# Mutating an antibody Fv against an Actinomycetota transcriptional regulator

Target, a transcriptional regulator from Actinomycetota (possibly one domain of it): MFDTDQYWVQAAPFRALVARFLDLTGLPWPLIARHAGVPPAVVHRLLYGRDGRAPGRIPSDCARRLLAVDETQLVRLARDRYR

Starting Fv, numbered sequentially along each chain (H: heavy, L: light; target residues have no prefix): VH: EVQLQESGAELMKPGASVKISCKATGYTSKDDLIEWIKQRPGHSLEWIGEIHMGYGLPYYNEKVKGKVTFTADASSNTAYMQLSSLTSEDSAVYYCARDDDDSTYWGQGTTLTVSS VL: DIELTQSPATLSVTPGDSVSLSCRASQSVYGYLHWYQQKSHESPRLLIKYADELESGIPSRFSGSGSGTDFTLSINSVETEDFGVYFCQQDYGLSYTFGGGTKLDIK

Predicted structure:
Amino acid sequence: MFDTDQYWVQAAPFRALVARFLDLTGLPWPLIARHAGVPPAVVHRLLYGRDGRAPGRIPSDCARRLLAVDETQLVRLARDRYR
Amino acid sequence: EVQLQESGAELMKPGASVKISCKATGYTSKDDLIEWIKQRPGHSLEWIGEIHMGYGLPYYNEKVKGKVTFTADASSNTAYMQLSSLTSEDSAVYYCARDDDDSTYWGQGTTLTVSS
Amino acid sequence: DIELTQSPATLSVTPGDSVSLSCRASQSVYGYLHWYQQKSHESPRLLIKYADELESGIPSRFSGSGSGTDFTLSINSVETEDFGVYFCQQDYGLSYTFGGGTKLDIK
């Protein structure tokens, strides 16, 4: 794992990834965030921005956690709630 | 232009339960999260948890599991927090707050006093 | 939980002084650190969001800085209306936490 240094990565791919999770599952965004182990504040800012401005960057730790999400597990979670 | 109005002060006996309400007026969204925060005299603010208004989806601070239940009535834009098995440690001011795109709004606080 | 340590606990100043309040996190919160003011018998009021973004309606004498673990709230030329308790709050953790507060007293 990197580093004692914090770093930021470009947000746009991860905004698209979260949007895909939402579209694929119909789950509420806070559940997506917590399932990924990503703070809801990070996901909220990513999706909705602030003052009409989306963030250009997200924390690298959050990016890794979003990439690690198994879409098959998300779909199962959505199906279980739909029961 | 959002306002959060909490229910009035409560004086309760140990062992009882209480339900505090938080009504949002003005612009609201079903994607809103309502946060609940506790402040005991002489202590810092403590996050209790949150509820997603549209889905009624709660998330609790692990430290309060079993003590607290959140519910929501999206049609009236009202969130509720129920505290059970009250003790003197539950005496505090309880705030609701709305986590919004642009700002954070706080209710006026509900003072709960639990006395023997 | 991510612990937030605020210092000093109390700061006594004369109106017109400039002050800096510290908030230190036990682990990185990146920029997910916010500052509130609370006056006696009032709800907290958000001053600064995301470390350095001044809220609408908050006087420009307030500013924030910092990233990662070390954060500062600065008040340039304190006014009598500024006394009260200042809290930092983080929402990078899965559980949100607040600092213990800094009480700003007027000499």
């Amino acid at each position: 794992m990197f580093d004692t240094d914090q770093y930021w990565v470009q947000a746009a791919p991860f905004r698209a990834l979260v949007a895909r999770f939402l579209d694929l599952t119909g789950l509420p965004w806070p559940l997506i965030a917590r399932h990924a182990g990503v703070p809801p504040a990070v996901v909220h800012r990513l999706l909705y921005g602030r003052d009409g401005r989306a963030p250009g960057r997200i924390p690298s730790d959050c990016a890794r956690r979003l990439l690690a999400v198994d879409e098959t597990q998300l779909v199962r979670l959505a199906r279980d709630r739909y029961r | 232009e959002v306002q959060l109005q909490e229910s009035g002060a409560e004086l309760m006996k140990p062992g009882a339960s209480v339900k505090i309400s938080c009504k949002a007026t003005g612009y609201t969204s079903k994607d809103d999260l309502i946060e609940w925060i506790k402040q005991r005299p002489g202590h810092s603010l403590e996050w209790i948890g949150e509820i997603h208004m549209g889905y009624g989806l709660p998330y609790y601070n692990e430290k309060v599991k079993g003590k607290v239940t959140f519910t929501a009535d999206a049609s009236s834009n009202t969130a509720y927090m129920q505290l059970s098995s009250l003790t003197s440690e539950d005496s505090a001011v309880y705030y609701c707050a709305r986590d919004d795109d642009d700002s954070t709004y706080w209710g006026q606080g509900t003072t709960l006093t639990v006395s023997s | 939980d991510i612990e937030l340590t605020q210092s000093p606990a109390t700061l006594s100043v004369t109106p017109g002084d400039s002050v800096s309040l510290s908030c230190r996190a036990s682990q990185s919160v990146y920029g997910y650190l916010h500052w509130y003011q609370q006056k006696s018998h009032e709800s907290p009021r958000l001053l600064i969001k995301y470390a350095d973004e001044l809220e609408s309606g908050i006087p420009s004498r307030f500013s924030g800085s910092g990233s990662g673990t070390d954060f500062t709230l600065s008040i340039n030329s304190v006014e009598t209306e500024d006394f009260g308790v200042y809290f930092c709050q983080q929402d990078y953790g899965l559980s949100y936490t607040f600092g213990g507060g800094t009480k700003l007293d007027i000499k």

All structures and binding outcomes here were computed, and none was measured in an assay.

## CDR-L1 and the heavy-chain loops

Step 1 was L:Y30K. The tyrosine lay against Gln6, Trp8 and Pro59 and hydrogen-bonded to Asp61. The prediction was essentially no change in binding, so the baseline stayed. Lysine still reached Trp8 and Pro59, and L:Tyr92 took over the bond to Asp61, perhaps compensating.

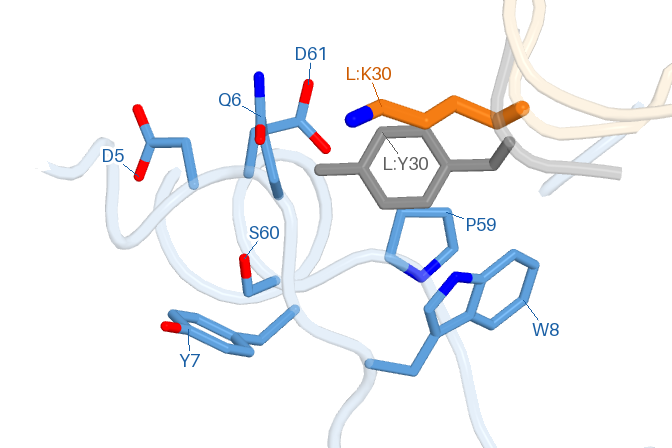
L:Y30K near Gln6, Trp8, Pro59 and Asp61, with the old side chain gray, the new one orange and target residues blue. The close-ups each come from a single predicted structure, whose polar contacts are dashed; the text follows the consensus of the predictions, so the two can differ.

Step 2 was H:S103G/L:S28T. H:Ser103 had no stable contact, while L:Ser28 hydrogen-bonded to Gln6. The better predicted binder was the variant, which became the baseline. Threonine rested against Gln6, glycine grazed Arg50, and Arg50 gained a salt bridge from H:Asp99 and a hydrogen bond from H:Thr104. Glycine may have let CDR-H3 settle around the arginine, though neither mutation was tested alone.

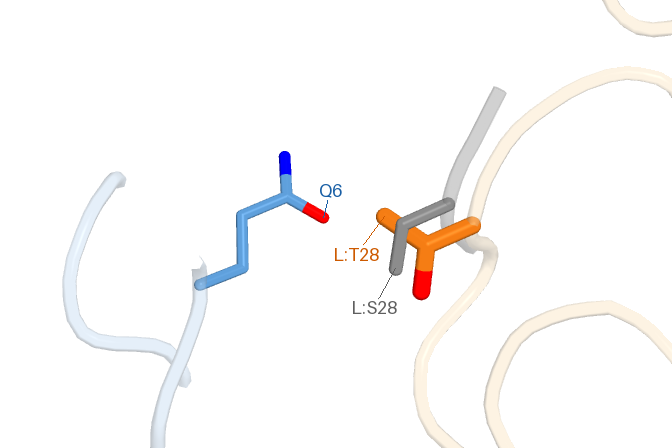
L:S28T beside Gln6.

Step 3 was H:L33F/H:Y59H. The leucine touched Trp29 and Pro30, and the tyrosine lay along Arg34 and hydrogen-bonded to it. Modelled binding got much worse. Both replacements kept their neighbours, but that hydrogen bond vanished, as did the salt bridge from H:Glu50 to Arg34. A poorer hold on this arginine may have contributed.

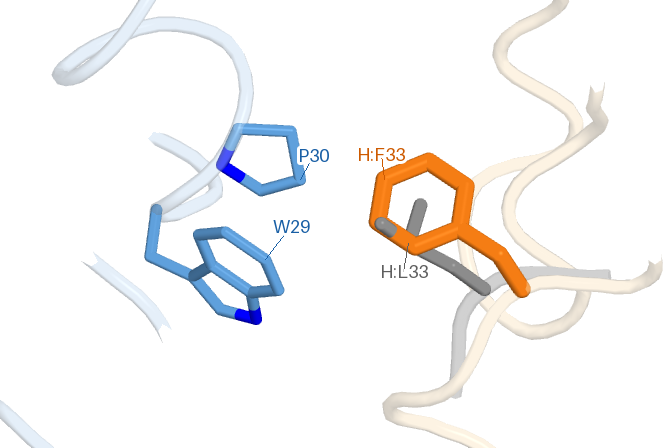
H:L33F beside Trp29 and Pro30.

Step 4, H:D102E, lengthened an acid that only brushed Asp51. Predicted affinity stayed about level, and the mutation was not kept. Glutamate had the same charge and the same marginal contact.

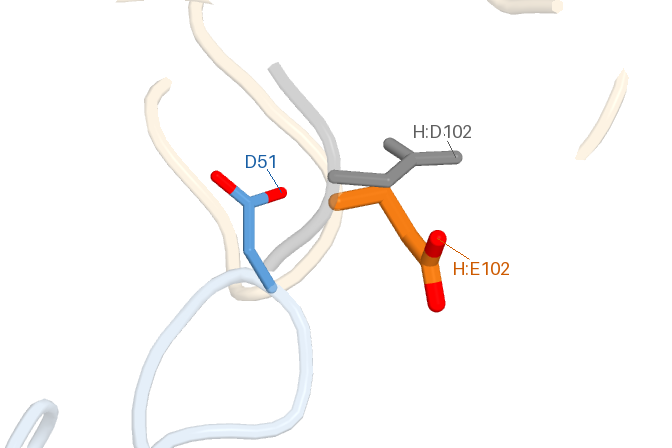
H:D102E near Asp51.

Step 5, H:G103I, replaced the glycine grazing Arg50. The model gave a worse binder. Isoleucine found no lasting contact, and the H:Asp99 salt bridge to Arg50 disappeared. Serine had also lacked that bridge, suggesting the loop benefited from glycine's small size or flexibility.

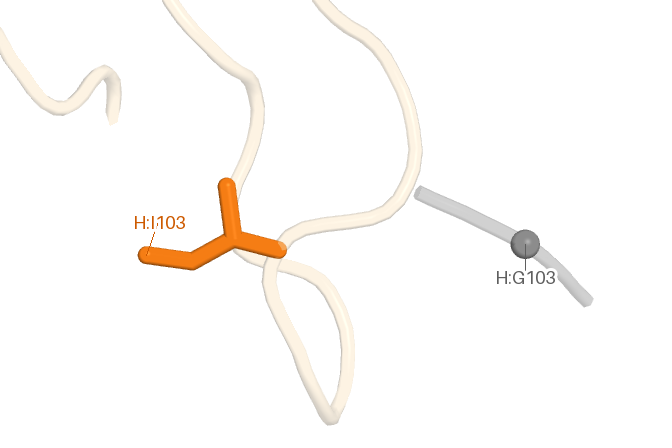
H:G103I, with the old binder laid onto the new pose and no target residue close enough to draw.

Step 6 was H:H52Y/H:T104V. The histidine sat against Pro28 and Pro30, and the threonine hydrogen-bonded to Arg50. Neither design was clearly the better predicted binder, so the baseline stood. Tyrosine met Trp29 and Pro30, valine only skimmed Arg50, and H:Asp31 lost its bonds to Trp29 and Tyr48. The larger ring may have offset those losses.

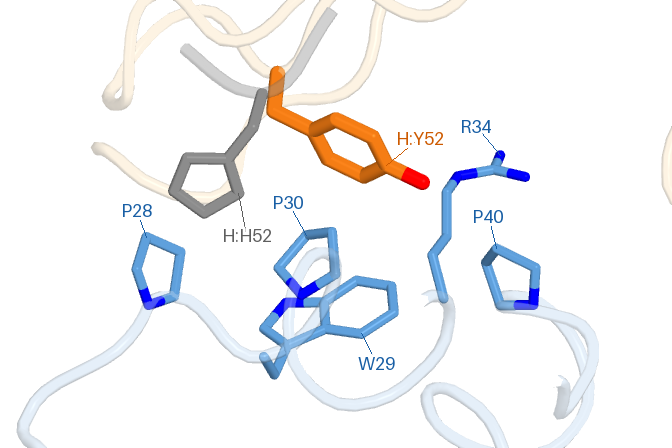
H:H52Y among Pro28, Trp29 and Pro30.

## The Pro59 patch and Arg34

Step 7 tried L:Y30K on the current baseline, where the tyrosine covered Gln6, Tyr7, Trp8 and Pro59. Predicted binding got much worse, and the model could not place the antibody reliably. A flexible lysine plausibly covers this patch less well than a ring, but the contacts did not explain why it had been tolerated in step 1. A neutral result need not transfer between backgrounds.

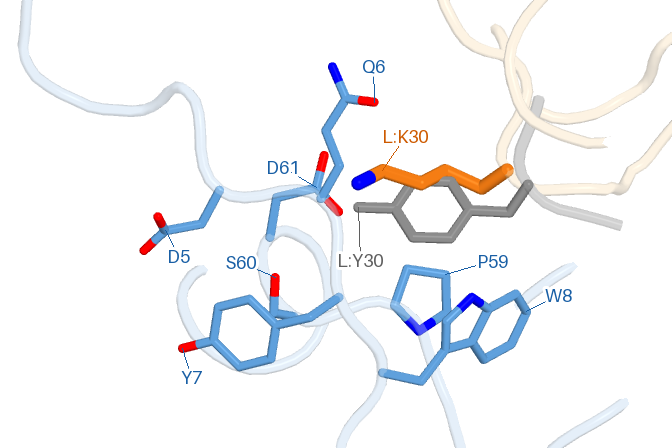
L:Y30K near Gln6, Tyr7, Trp8 and Pro59.

Step 8 was H:L57E/L:Y92R. The leucine touched Leu31, and the tyrosine nestled among Pro39, Val42, Pro59 and Cys62. Computed affinity fell steeply, leaving no trustworthy binding geometry. Both mutations put charges against nonpolar surface, so either could have been responsible.

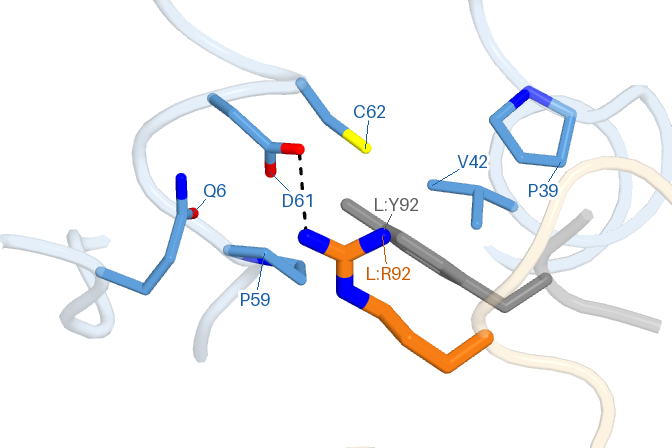
L:Y92R near Pro39, Val42, Pro59 and Cys62.

Step 9, H:Y59I/H:D102E, changed the tyrosine bonded to Arg34 and the aspartate at the edge of Asp51. The prediction was a worse binder. Isoleucine hardly reached Arg34, glutamate had no regular partner, and the H:Glu50 salt bridge was lost again. Since H:D102E alone had been neutral, losing the tyrosine was the likelier cause.

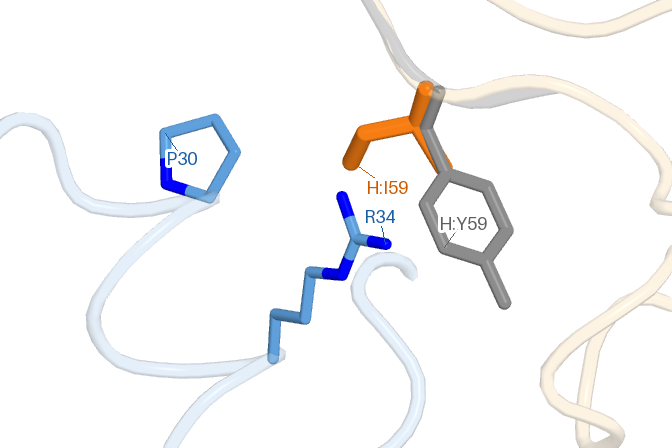
H:Y59I near Pro30 and Arg34.

## CDR-L3, CDR-H1 and CDR-H3

Step 10, L:Y96R, replaced a tyrosine in faint contact with Pro40 and Ala41. The variant was the better predicted binder and became the baseline. Arginine made no persistent target contact, while H:Asp101 settled against Tyr48 and H:Asp31 lost its bond to that residue. The benefit was presumably indirect, as these contacts did not account for it.

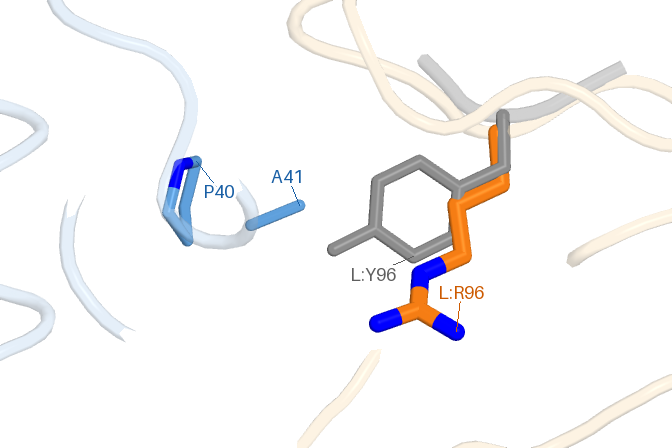
L:Y96R near Pro40 and Ala41.

Step 11 was H:L33F alone, at the leucine touching Trp29 and Pro30. Modelled binding got worse. Phenylalanine touched the same residues, but H:His52 left Pro28 and H:Asp101 left Tyr48. The bulkier ring probably displaced its neighbours, and may have contributed to the drop in step 3.

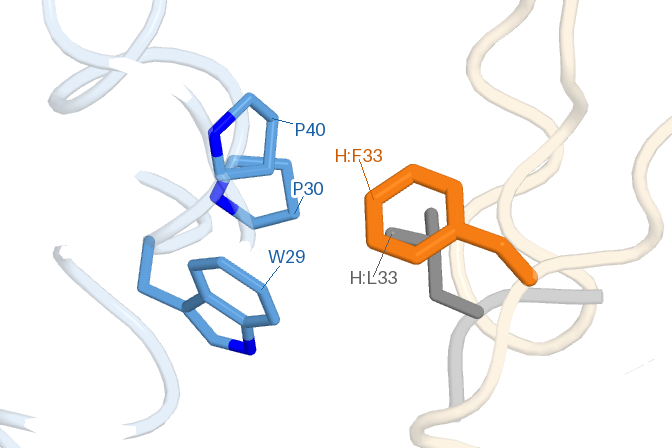
H:L33F near Trp29, Pro30 and Pro40.

Step 12 was H:D100E, at an aspartate making a backbone hydrogen bond with Arg50. Predicted affinity fell. Glutamate had no stable contact, and H:Thr104 also lost its bond to Arg50. Despite the unchanged charge, the extra methylene seemed to disturb the loop's shape.

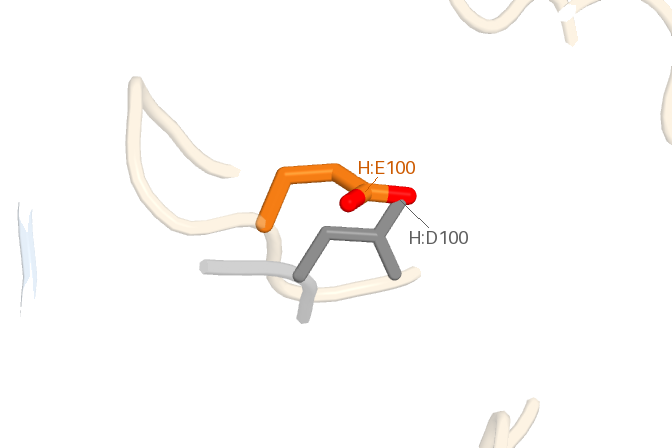
H:D100E, with no target residue close enough to draw.

## Around Ala41 and Trp8

Step 13, L:Y32F, took the hydroxyl off a tyrosine touching Ala41, Val42, Arg45 and Pro59. The model gave a much worse binder. Phenylalanine retained only Ala41 and Val42, and heavy-chain hydrogen bonds to Trp29 and Arg50 were lost. The hydroxyl may have helped seat the ring, although it had shown no hydrogen bond to the target.

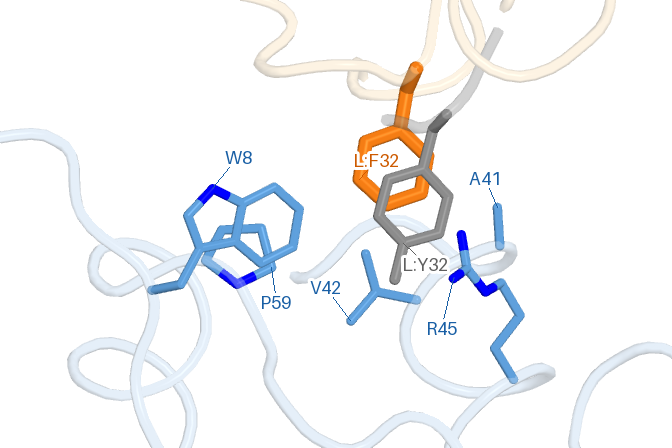
L:Y32F among Ala41, Val42, Arg45 and Pro59.

Step 14 was H:H52G/L:Y92K. The histidine contacted Pro28 and Pro30, and the tyrosine contacted Pro39, Val42, Pro59 and Cys62. The baseline was by far the better predicted binder, and the variant had no dependable placement. As in step 8, a positive charge replaced L:Tyr92, but removing the histidine's ring could also have been costly.

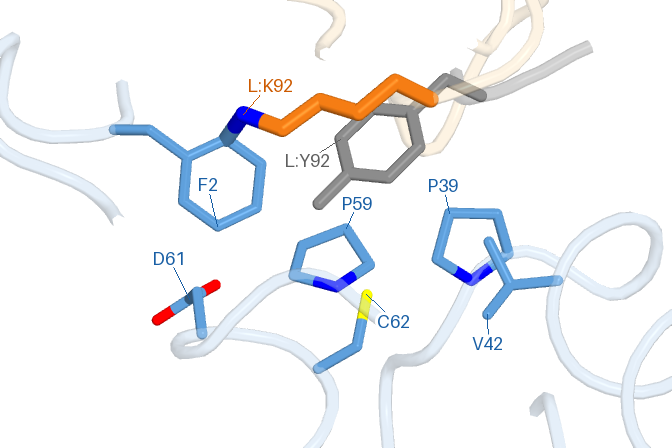
L:Y92K near Pro39, Val42, Pro59 and Cys62.

Step 15 was H:M53I/L:D91F. The methionine had no consistent target contact, and the aspartate sat against Ala41. Predicted binding got better, and both mutations joined the baseline. Isoleucine stayed out of contact, phenylalanine met Ala41, and H:Leu33 moved from Pro30 to Pro40. A nonpolar ring should suit alanine's methyl group better than a carboxylate does, though the pair left the credit unresolved.

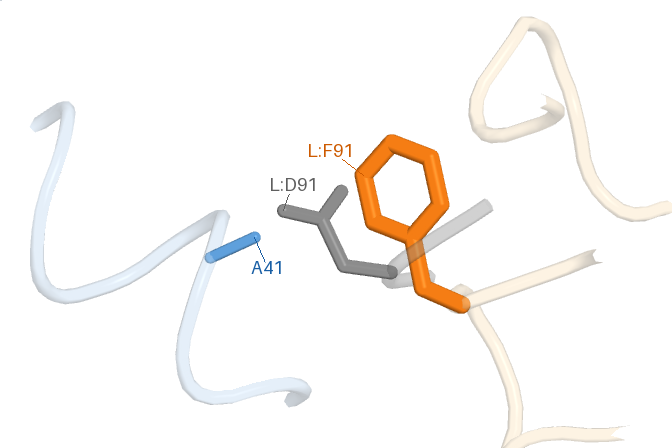
L:D91F beside Ala41.

Step 16 was L:T28S/L:Y30L. The threonine touched Gln6, while the tyrosine covered Gln6, Tyr7, Trp8 and Pro59 and hydrogen-bonded to Ser60. Computed affinity fell. Serine lost hold of Gln6, and leucine gave up Tyr7 and Ser60. Both side chains were smaller, so reduced coverage was a plausible cause.

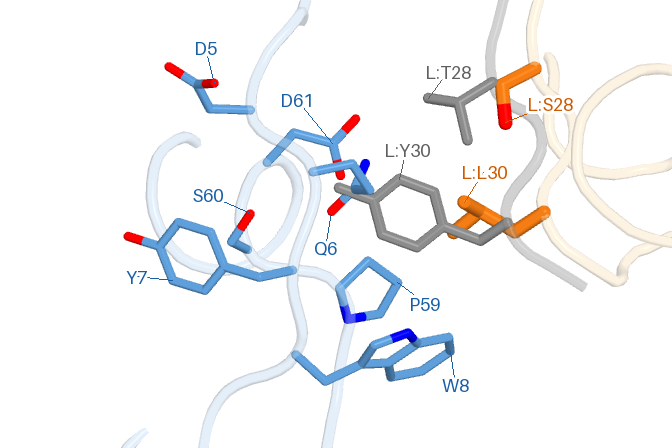
L:T28S/L:Y30L near Gln6, Tyr7, Trp8, Pro59 and Ser60.

Step 17, H:D32Y, changed an aspartate with no lasting target contact. The prediction was a better binder, which became the baseline. Tyrosine also stayed off the target, but H:Asp101 gained salt bridges to Arg45 and Arg50, and L:Tyr32 reached Trp8. The mutation may have repositioned CDR-H3 from behind the contact surface.

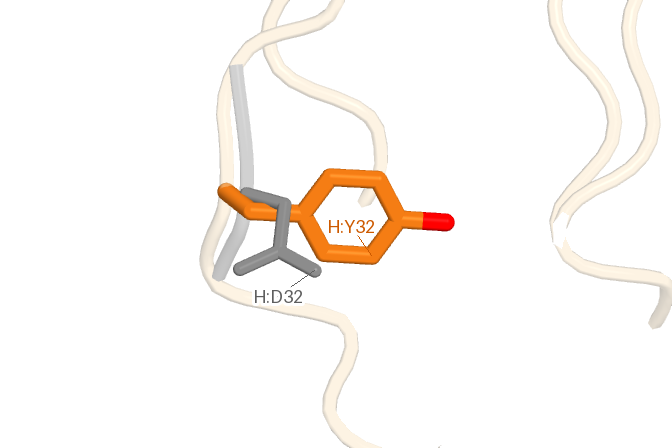
H:D32Y, with no target residue close enough to draw.

Step 18, L:Y32S, shortened the tyrosine touching Trp8, Ala41, Val42 and Pro59. The baseline was the better predicted binder. Serine held none of those contacts, and the H:Asp101 bridge to Arg50 broke. Together with step 13, this suggested that neither a ring nor a hydroxyl alone was enough.

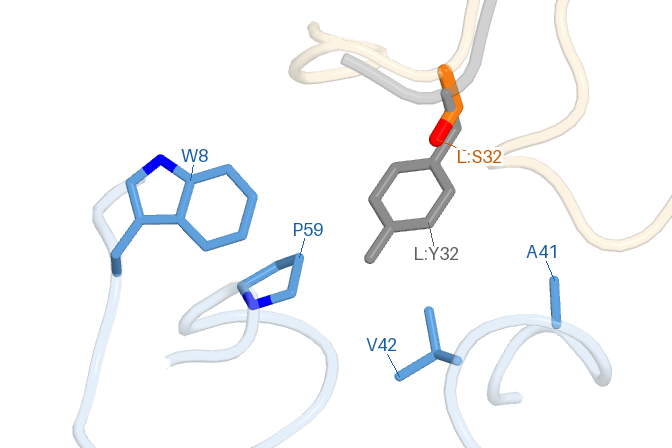
L:Y32S near Trp8, Ala41, Val42 and Pro59.

## The complete interface

The best design came from step 17 and carried H:D32Y/H:M53I/H:S103G/L:S28T/L:D91F/L:Y96R. Its interface was modelled with confidence, and it was predicted to bind far better than the starting Fv.

Final sequence: VH: EVQLQESGAELMKPGASVKISCKATGYTSKDYLIEWIKQRPGHSLEWIGEIHIGYGLPYYNEKVKGKVTFTADASSNTAYMQLSSLTSEDSAVYYCARDDDDGTYWGQGTTLTVSS VL: DIELTQSPATLSVTPGDSVSLSCRASQTVYGYLHWYQQKSHESPRLLIKYADELESGIPSRFSGSGSGTDFTLSINSVETEDFGVYFCQQFYGLSRTFGGGTKLDIK

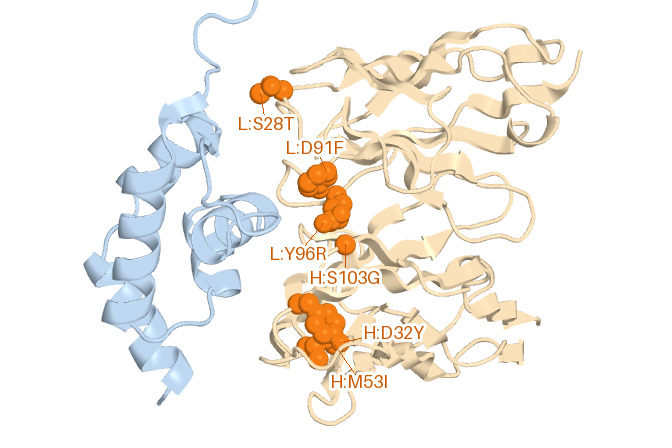
The final complex, with the target pale blue, the binder pale orange and side chains that differ from the start shown as orange spheres.

## What the target wants

The predictions favored light-chain aromatics over the largely nonpolar surface around Trp8, Pro39, Ala41, Val42 and Pro59. Tyrosine at L:32 had the clearest support, and L:Tyr30 was preferred on later baselines. L:Tyr92, L:Phe91 and L:Thr28 also suited this region, although they were tested only in paired mutations.

The target's arginines were met by acids and tyrosines: H:Glu50 and H:Tyr59 at Arg34, and H:Asp101, L:Glu53 and L:Tyr50 around Arg45 and Arg50. Of these, only H:Tyr59 was mutated. Along Pro28 to Leu31 and nearby Pro40, the models favored leucine at H:33 and a ring at H:52, with H:Tyr55 and H:Leu57 alongside and H:Asp31 bonding to Trp29 and Tyr48. They also favored H:Tyr32 and L:Arg96, which had no steady target contact, and glycine at H:103.

The predictions argued against charges at L:30 or L:92, trimming L:Tyr32, replacing H:Tyr59, and adding bulk at H:33, H:100 or H:103.